The starting design is an antibody Fv against a pyridoxamine 5'-phosphate oxidase putative domain-containing protein. It sits across a short helix and the neighbouring loops and strands, with VH over a cluster of arginines and VL reaching toward an exposed tryptophan surface. All structures and effects described here are computed, and none has been confirmed by experiment.

Target sequence: MDERQGSGPEHRAGPTERAHRTRPAEQDHRTRLTEQECREVLARTPAARLAVTRRGLPRIELVGLVHFDGEPVALLPEDSPVARALSEVISPRRLVALQTDDLTDSRREVHSVTAVARPRWIVGFDDVRECRRIAEARGLDVRSDTWFLAMTHPVLAGRRVSLRSVGQVPQDHARR

Starting design: VH: QVQLQESGAEVMKPGASVKISCKATGYTFTSAYIEWMKQRPGGGLEYIGEIDPEDGNTYYNEKFKGKATFTADTSSNTAYMQLSSLTSEDSAVYYCARWGIGLKYWGQGTTLTVSS VL: DIELTQSPATLSVTPGDSVSLSCRASQSIETYLHWYQQKSHEPPRLLIKYASVLQSGIPSRFSGSGSGTDFTLSINSVETEDFGMYFCGQTASDPITFGGGTKLEIK

In silico complex, binder last:
Amino acid sequence: MDERQGSGPEHRAGPTERAHRTRPAEQDHRTRLTEQECREVLARTPAARLAVTRRGLPRIELVGLVHFDGEPVALLPEDSPVARALSEVISPRRLVALQTDDLTDSRREVHSVTAVARPRWIVGFDDVRECRRIAEARGLDVRSDTWFLAMTHPVLAGRRVSLRSVGQVPQDHARR
Amino acid sequence: QVQLQESGAEVMKPGASVKISCKATGYTFTSAYIEWMKQRPGGGLEYIGEIDPEDGNTYYNEKFKGKATFTADTSSNTAYMQLSSLTSEDSAVYYCARWGIGLKYWGQGTTLTVSS
Amino acid sequence: DIELTQSPATLSVTPGDSVSLSCRASQSIETYLHWYQQKSHEPPRLLIKYASVLQSGIPSRFSGSGSGTDFTLSINSVETEDFGMYFCGQTASDPITFGGGTKLEIK
């Protein structure tokens, strides 16, 4: 069975090996993004949702997104509740989650990427200046109180999500 | 443009309670934590704790648990700190500050004198 | 609690001198250390945030350095308006703590 795309979805794959255990792997392949695909989504999306926990309380904030030195970088106002949560660096195991969706890739499909990473504030003068330049070139609003948070050592996971599933109640008609 | 206006100086007797206010203007009151600090004459600053005006959640430095109580009134954009069972050790200047990295925005301070 | 120890307690200088103030943390706080100036009857004024980032509106004669446990505030060519108290404060760990301060006074 050649995985090179040559047939439509209604292709009745009833041949010899079609019902083998390999089908779960093919299903994973169809819905999962590769690591390279995840990096590409992160590179082209200008915004993400950043989730952190402080004292057991989760917080989510919409943030600008750029790339610097090979890592995803979030833009945050210094006074936001998420910035408050990230102003403590006690445990080397502290992780945050960032998720972005590429709605412009396909009108029928969204590529959703989650990055779980160790956060690190970018504070070096030259690095901050470059992050600011990159963000401005991307058309993001960069204020004097904007801080840059690197997502270091990110673990990436991504999925293809159908907009029909997101935007519509299924037309359940084969309901018997 | 961010401003924090604290209530005026107070002179109190031991055993009483006092409520210090911190009125915020120039920003969305619920978008940032309010931090509280104490400064005794000739001494350094001590952190009392904080309140999230969005949901009323609080954190207190262990040293001040039972002494300080924070509330926030979103209709008046005002945070409050109540100090109970006052002693001479409570005589100090009390500051509110709005969270920002480095604690940029401070109130003018409220002087509390507890005289026996 | 993280203790911050400032030294010297008092520093007497002539306008035009360059000075350095020290702040030492009892454990690593990475770069979560901030510097404040306080004049009589005023709230603290943020000078340096995150060890080395100059706050907007602060003169460039102020600078900060250090990471981990040892931090320095430098004032290049002290001006008469710079006399007063200087505090360090850390936000790396709850509770927030401050140093005892260094008084910068005219010689």

Residues are numbered sequentially along each chain, not by an antibody scheme. Binder residues carry the prefix VH or VL, and those without a prefix belong to the target.

Acidic side chains from VH E35, VH E50, VH D52 and VL D94 pair with the arginine cluster of R54, R55, R59 and R84. Nearby the charges reverse, with VH R98 meeting D79 and VL K49 meeting E78. In CDR-H3, VH W99 lies against the helix and VH I101 reaches W121 and W147, while VL Y50 covers those tryptophans and V123. VL Y32 and VL A92 follow the stretch from L86 to V89. Each mutant is compared with its parent, the best design up to that point.

With VH W99V and VL Y50G applied together, predicted binding to the target is greatly reduced. In the parent, VH W99 hydrogen-bonds to the backbone of E78 and rests against D79, R84 and S87, and VL Y50 in CDR-L2 lies over W121, V123 and W147. Valine is much smaller than tryptophan and has no side-chain donor, while glycine has no side chain at all. The mutant cannot be placed reliably on the target. Lost surface is a plausible cause, but the blame cannot be divided between the swaps.

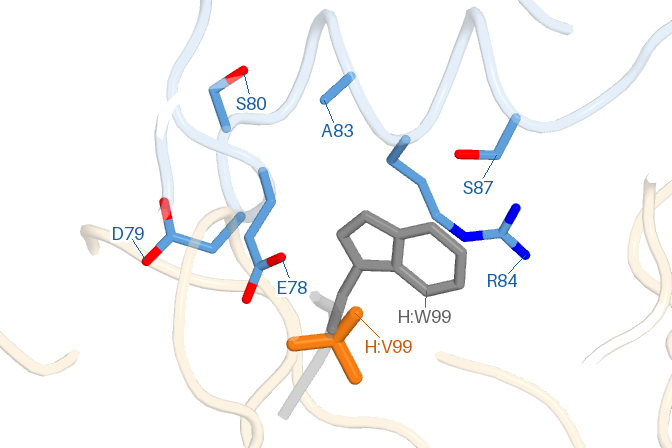
VH W99V laid onto the parent's pose near E78, D79, R84 and S87, with the old side chain in gray, the new one in orange and target residues in blue. In every panel, a dashed line is a polar contact in that particular model; only those that persist from model to model count as bonds in the text.

Once VL K49F is in the sequence, affinity is expected to be far lower. This framework lysine, just before CDR-L2, forms a salt bridge with E78 and leans on W147. Phenylalanine could in principle pack against a tryptophan, but it offers nothing to a carboxylate, and no dependable pose emerges. Either the missing charge or the bulk of the ring could be responsible.

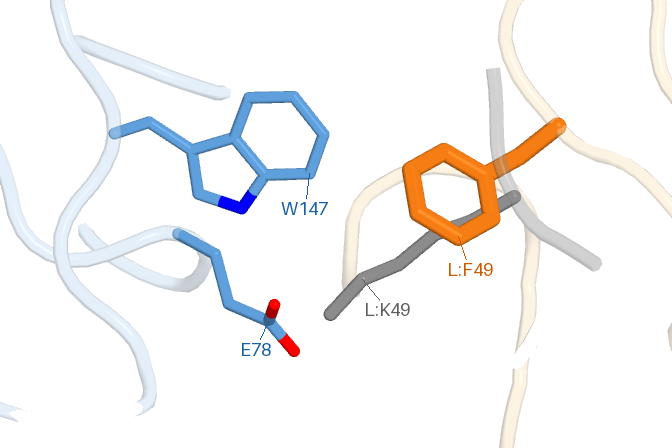
VL K49F with the target's E78 and W147.

Following VL I96P, the Fv is predicted to bind much more weakly. The isoleucine, in CDR-L3, only grazes R84, so lost contact hardly explains why the mutant's placement becomes uncertain. The swap puts a second proline directly after VL P95, which may distort the loop that presents VL A92 and VL D94.

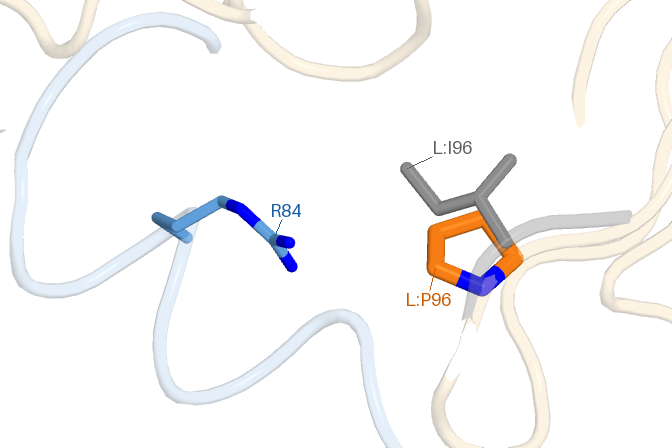
VL I96P laid onto the parent's pose beside R84.

Relative to the parent, VH I101D probably binds far worse, going by the prediction. The isoleucine packs against E78, W121 and W147, and its main chain hydrogen-bonds to that of E78. The mutant has no convincing pose. Aspartate would put a negative charge between aromatic rings and next to a glutamate, a likely mismatch for a spot that suits a hydrocarbon side chain.

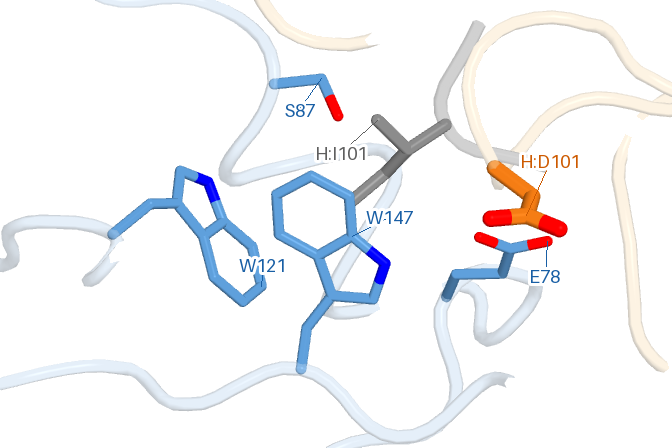
VH I101D laid onto the parent's pose among E78, S87, W121 and W147.

Should VH E35W be made, modelled recognition of the target deteriorates sharply. The glutamate, at the end of CDR-H1, makes a salt bridge with R84 on the helix. Tryptophan removes that charge and brings a large ring to a position that is usually tightly enclosed in an antibody. With no trustworthy pose to inspect, both lost pairing and crowding remain reasonable explanations.

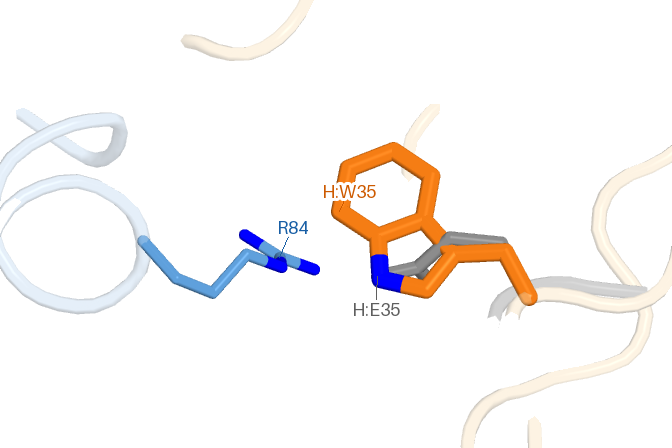
VH E35W laid onto the parent's pose next to R84.

I'd call VH G100P a heavy loser for predicted binding. The glycine makes only glancing contact with E78 and D79, yet the proline mutant does not settle into a reliable pose. The position lies between VH W99 and VH I101, which both hydrogen-bond to the backbone of E78. Glycine permits backbone angles that proline forbids, so the swap may pull these neighbours out of place.

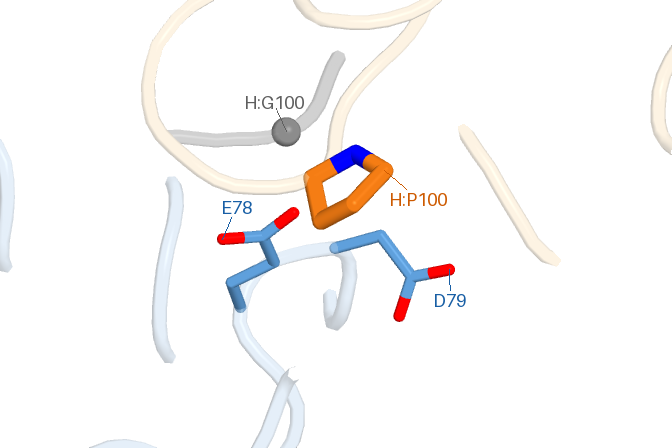
VH G100P laid onto the parent's pose by E78 and D79.

With VL Y32S applied, predicted binding is enhanced, and this mutant becomes the parent. The CDR-L1 tyrosine hydrogen-bonds to the backbone of L86 and packs against S87 and V89, whereas serine just brushes S87 and V89. Since the swap gives up contacts, they do not explain the gain. One possibility is that a smaller side chain lets the Fv sit more comfortably against this stretch of the target.

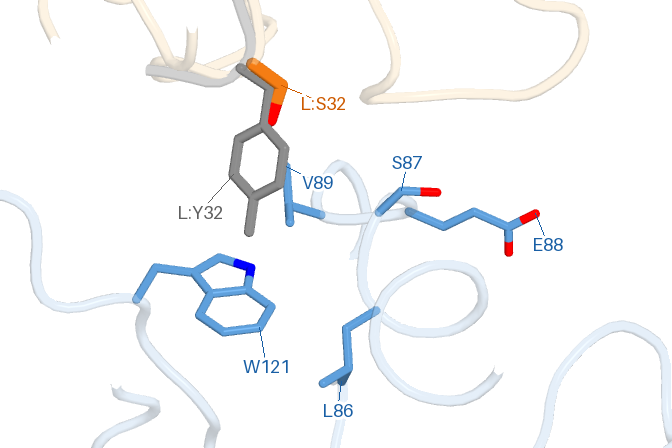
VL Y32S with L86, S87, E88, V89 and W121.

Once VL Y50L is in the sequence, computed affinity is higher, and the leucine is carried forward alongside VL S32. In this parent the tyrosine hydrogen-bonds to W121 and packs on W121 and W147. Leucine loses the hydrogen bond but keeps both tryptophans and also reaches V123. The patch seems to need neither a ring nor a hydroxyl here, and an aliphatic side chain may follow its shape better.

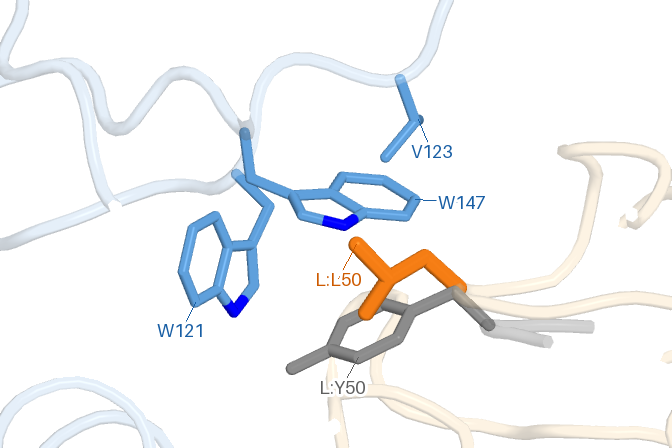
VL Y50L against W121, V123 and W147.

Following VL I96P, now on the parent with VL S32 and VL L50, the Fv is expected to bind much more weakly. This time there is a pose to examine. Proline skims R84 just as isoleucine does, and VL A92 gains packing against I90. These contacts do not account for the drop, although a change elsewhere in CDR-L3 fits the idea that proline alters the loop.

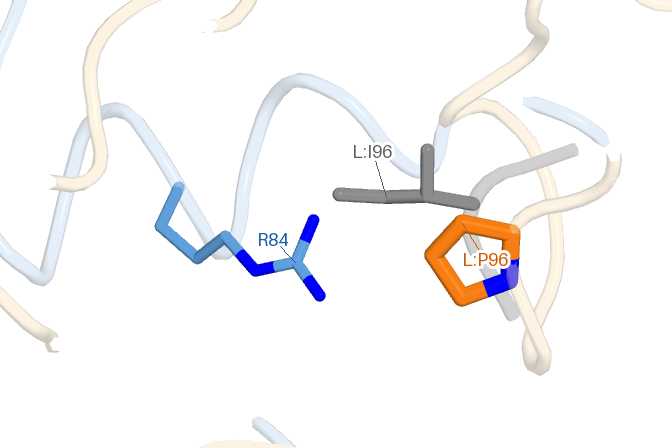
VL I96P beside the target's R84.

Relative to the parent, the mutant combining VH R98K and VL L50K is predicted to bind better, and both swaps are kept. VH K98 preserves the arginine's salt bridge and packing with D79. VL K50 covers W121, V123 and W147 as leucine does, presumably through its long hydrocarbon stem, and its amine may interact favourably with the aromatic rings.

Elsewhere, VH Y33 gains a hydrogen bond to R54, VL S32 gains one to the backbone of S87, and VL E30 packs against V89, while VH Y47 loses its hydrogen bond to R84. The benefit may come from this small resettling of the interface, and neither swap can be credited alone.

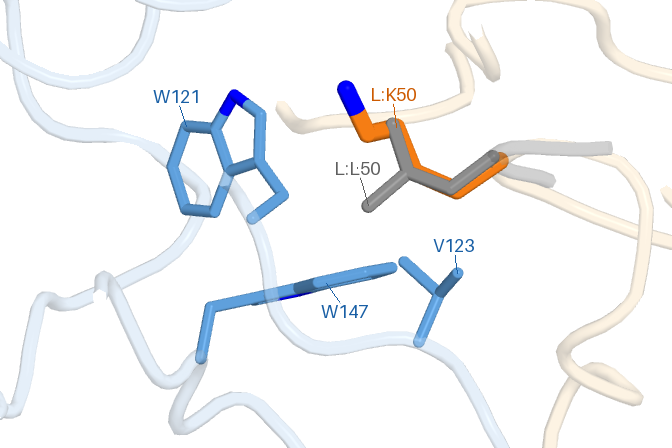
VL L50K against W121, V123 and W147.

Should VL K49L be made, recognition of the target is predicted to deteriorate badly. Leucine still packs on W147, but the salt bridge to E78 is gone. So are the hydrogen bond from VH Y33 to R54, a salt bridge from VL E30 to R93, and the packing of VL V53 on W147. Phenylalanine and leucine differ in shape and both fare poorly, which points to the positive charge facing E78 as the feature that matters.

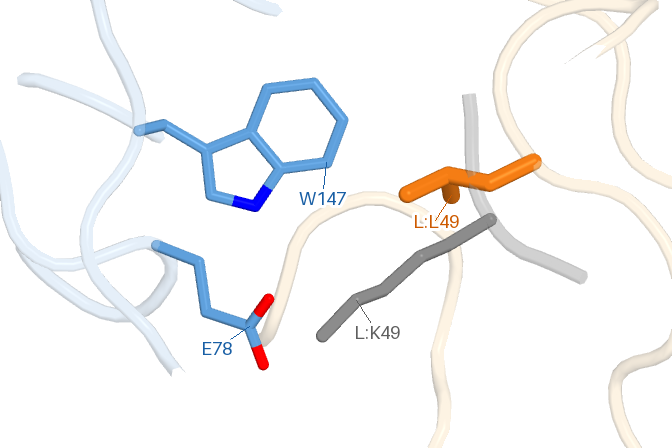
VL K49L with E78 and W147.

I'd call VL I96P, on the parent that now includes VH K98 and VL K50, a big loser for modelled binding. Contact with R84 stays marginal for both side chains. VL S93 picks up packing on I90, but VL A92 no longer packs on V89, VL E30 loses R93, and VH Y33 loses its hydrogen bond to R54. The same result on different parents suggests that the position matters through the shape of CDR-L3.

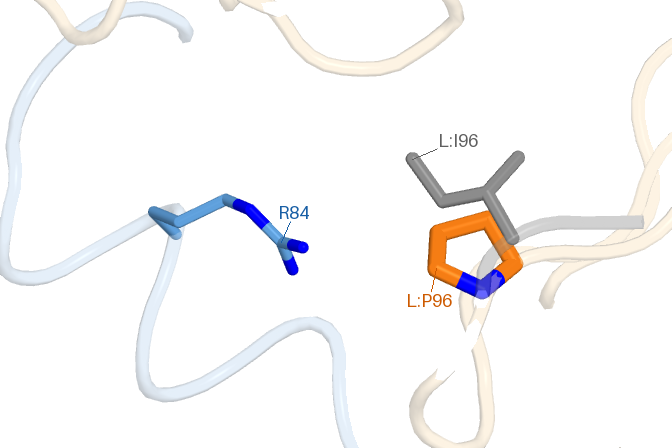
VL I96P and the neighbouring target residue R84.

With VH S31G applied, predicted binding is roughly maintained, and the parent stays as it is. Serine and glycine both sit at the fringe of the interface in CDR-H1, lightly touching D79, S80 and P81. The hydrogen bond from VH Y33 to R54 disappears here too, at no evident cost, so its loss is unlikely to explain the preceding large drops by itself.

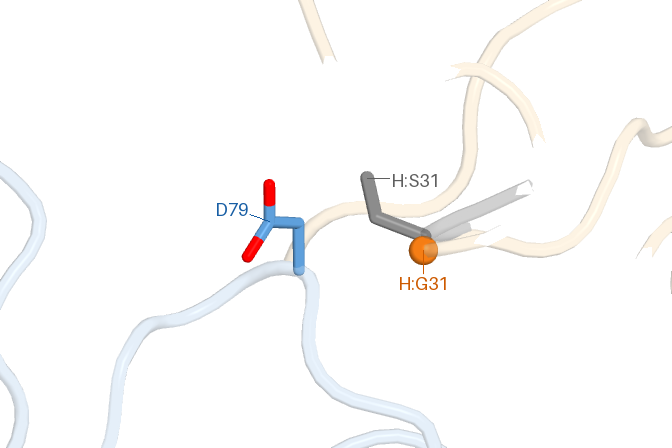
VH S31G near D79.

Once VL D94Y is in the sequence, expected affinity is far lower. The CDR-L3 aspartate forms salt bridges with R54, R55 and R84, though it also lies near the like-charged E88. Tyrosine would relieve that repulsion, but it gives up the charge pairing and adds bulk, and the mutant has no credible pose. Attraction to the arginines apparently outweighs any penalty from E88.

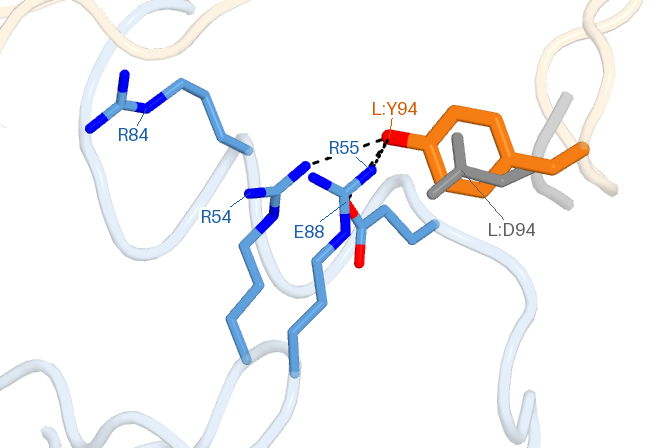
VL D94Y among R54, R55, R84 and E88.

Following VH W99E together with VL K50L, the Fv binds far more weakly in the prediction, and its position on the target becomes uncertain. In the parent, VH W99 hydrogen-bonds to the backbone of E78 and packs on D79, A83, R84 and S87, while VL K50 covers W121, V123 and W147. Leucine serves well at VL 50 in an earlier parent, so suspicion falls mainly on the glutamate, which removes the indole and brings negative charge close to E78 and D79. That remains an inference, because the swaps come as a pair.

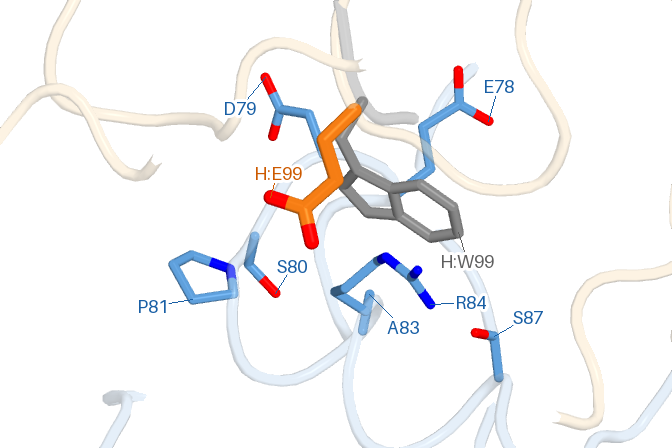
VH W99E laid onto the parent's pose near E78, D79, A83, R84 and S87.

The best design overall carries VH R98K, VL Y32S and VL Y50K, the last reached by way of leucine. It has a confidently modelled interface and is predicted to bind far better than the start.

Final design: VH: QVQLQESGAEVMKPGASVKISCKATGYTFTSAYIEWMKQRPGGGLEYIGEIDPEDGNTYYNEKFKGKATFTADTSSNTAYMQLSSLTSEDSAVYYCAKWGIGLKYWGQGTTLTVSS VL: DIELTQSPATLSVTPGDSVSLSCRASQSIETSLHWYQQKSHEPPRLLIKKASVLQSGIPSRFSGSGSGTDFTLSINSVETEDFGMYFCGQTASDPITFGGGTKLEIK

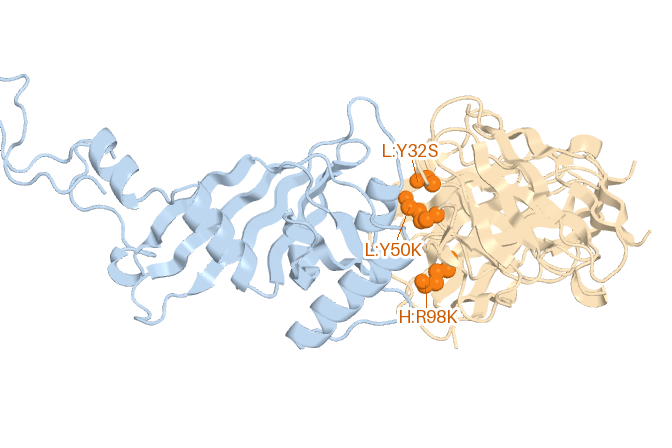
The whole final complex, with the target in pale blue, the binder in pale orange and the side chains that differ from the start as orange spheres.

Against this target, the predictions favour a binder that matches each charged patch. The arginine cluster calls for carboxylates at VH 35 and VL 94, supported by VH E50 and VH D52, whose contacts persist but are untested by swaps. The acidic pair calls for positive charge, with lysine at VL 49 for E78 and lysine or arginine at VH 98 for D79.

The W121, V123 and W147 surface suits aliphatic packing from isoleucine at VH 101 and leucine or lysine at VL 50. Tryptophan is worth keeping at VH 99 against the helix, although it is only ever replaced alongside another swap. Small serine is preferred to tyrosine at VL 32, and VH 31 accepts serine or glycine.

The predictions argue against trading the charges at VH 35, VL 49 or VL 94 for hydrophobic or aromatic side chains, and against aspartate at VH 101. They also disfavour proline at VH 100 and VL 96, positions that hardly touch the target but appear to shape the loops that do.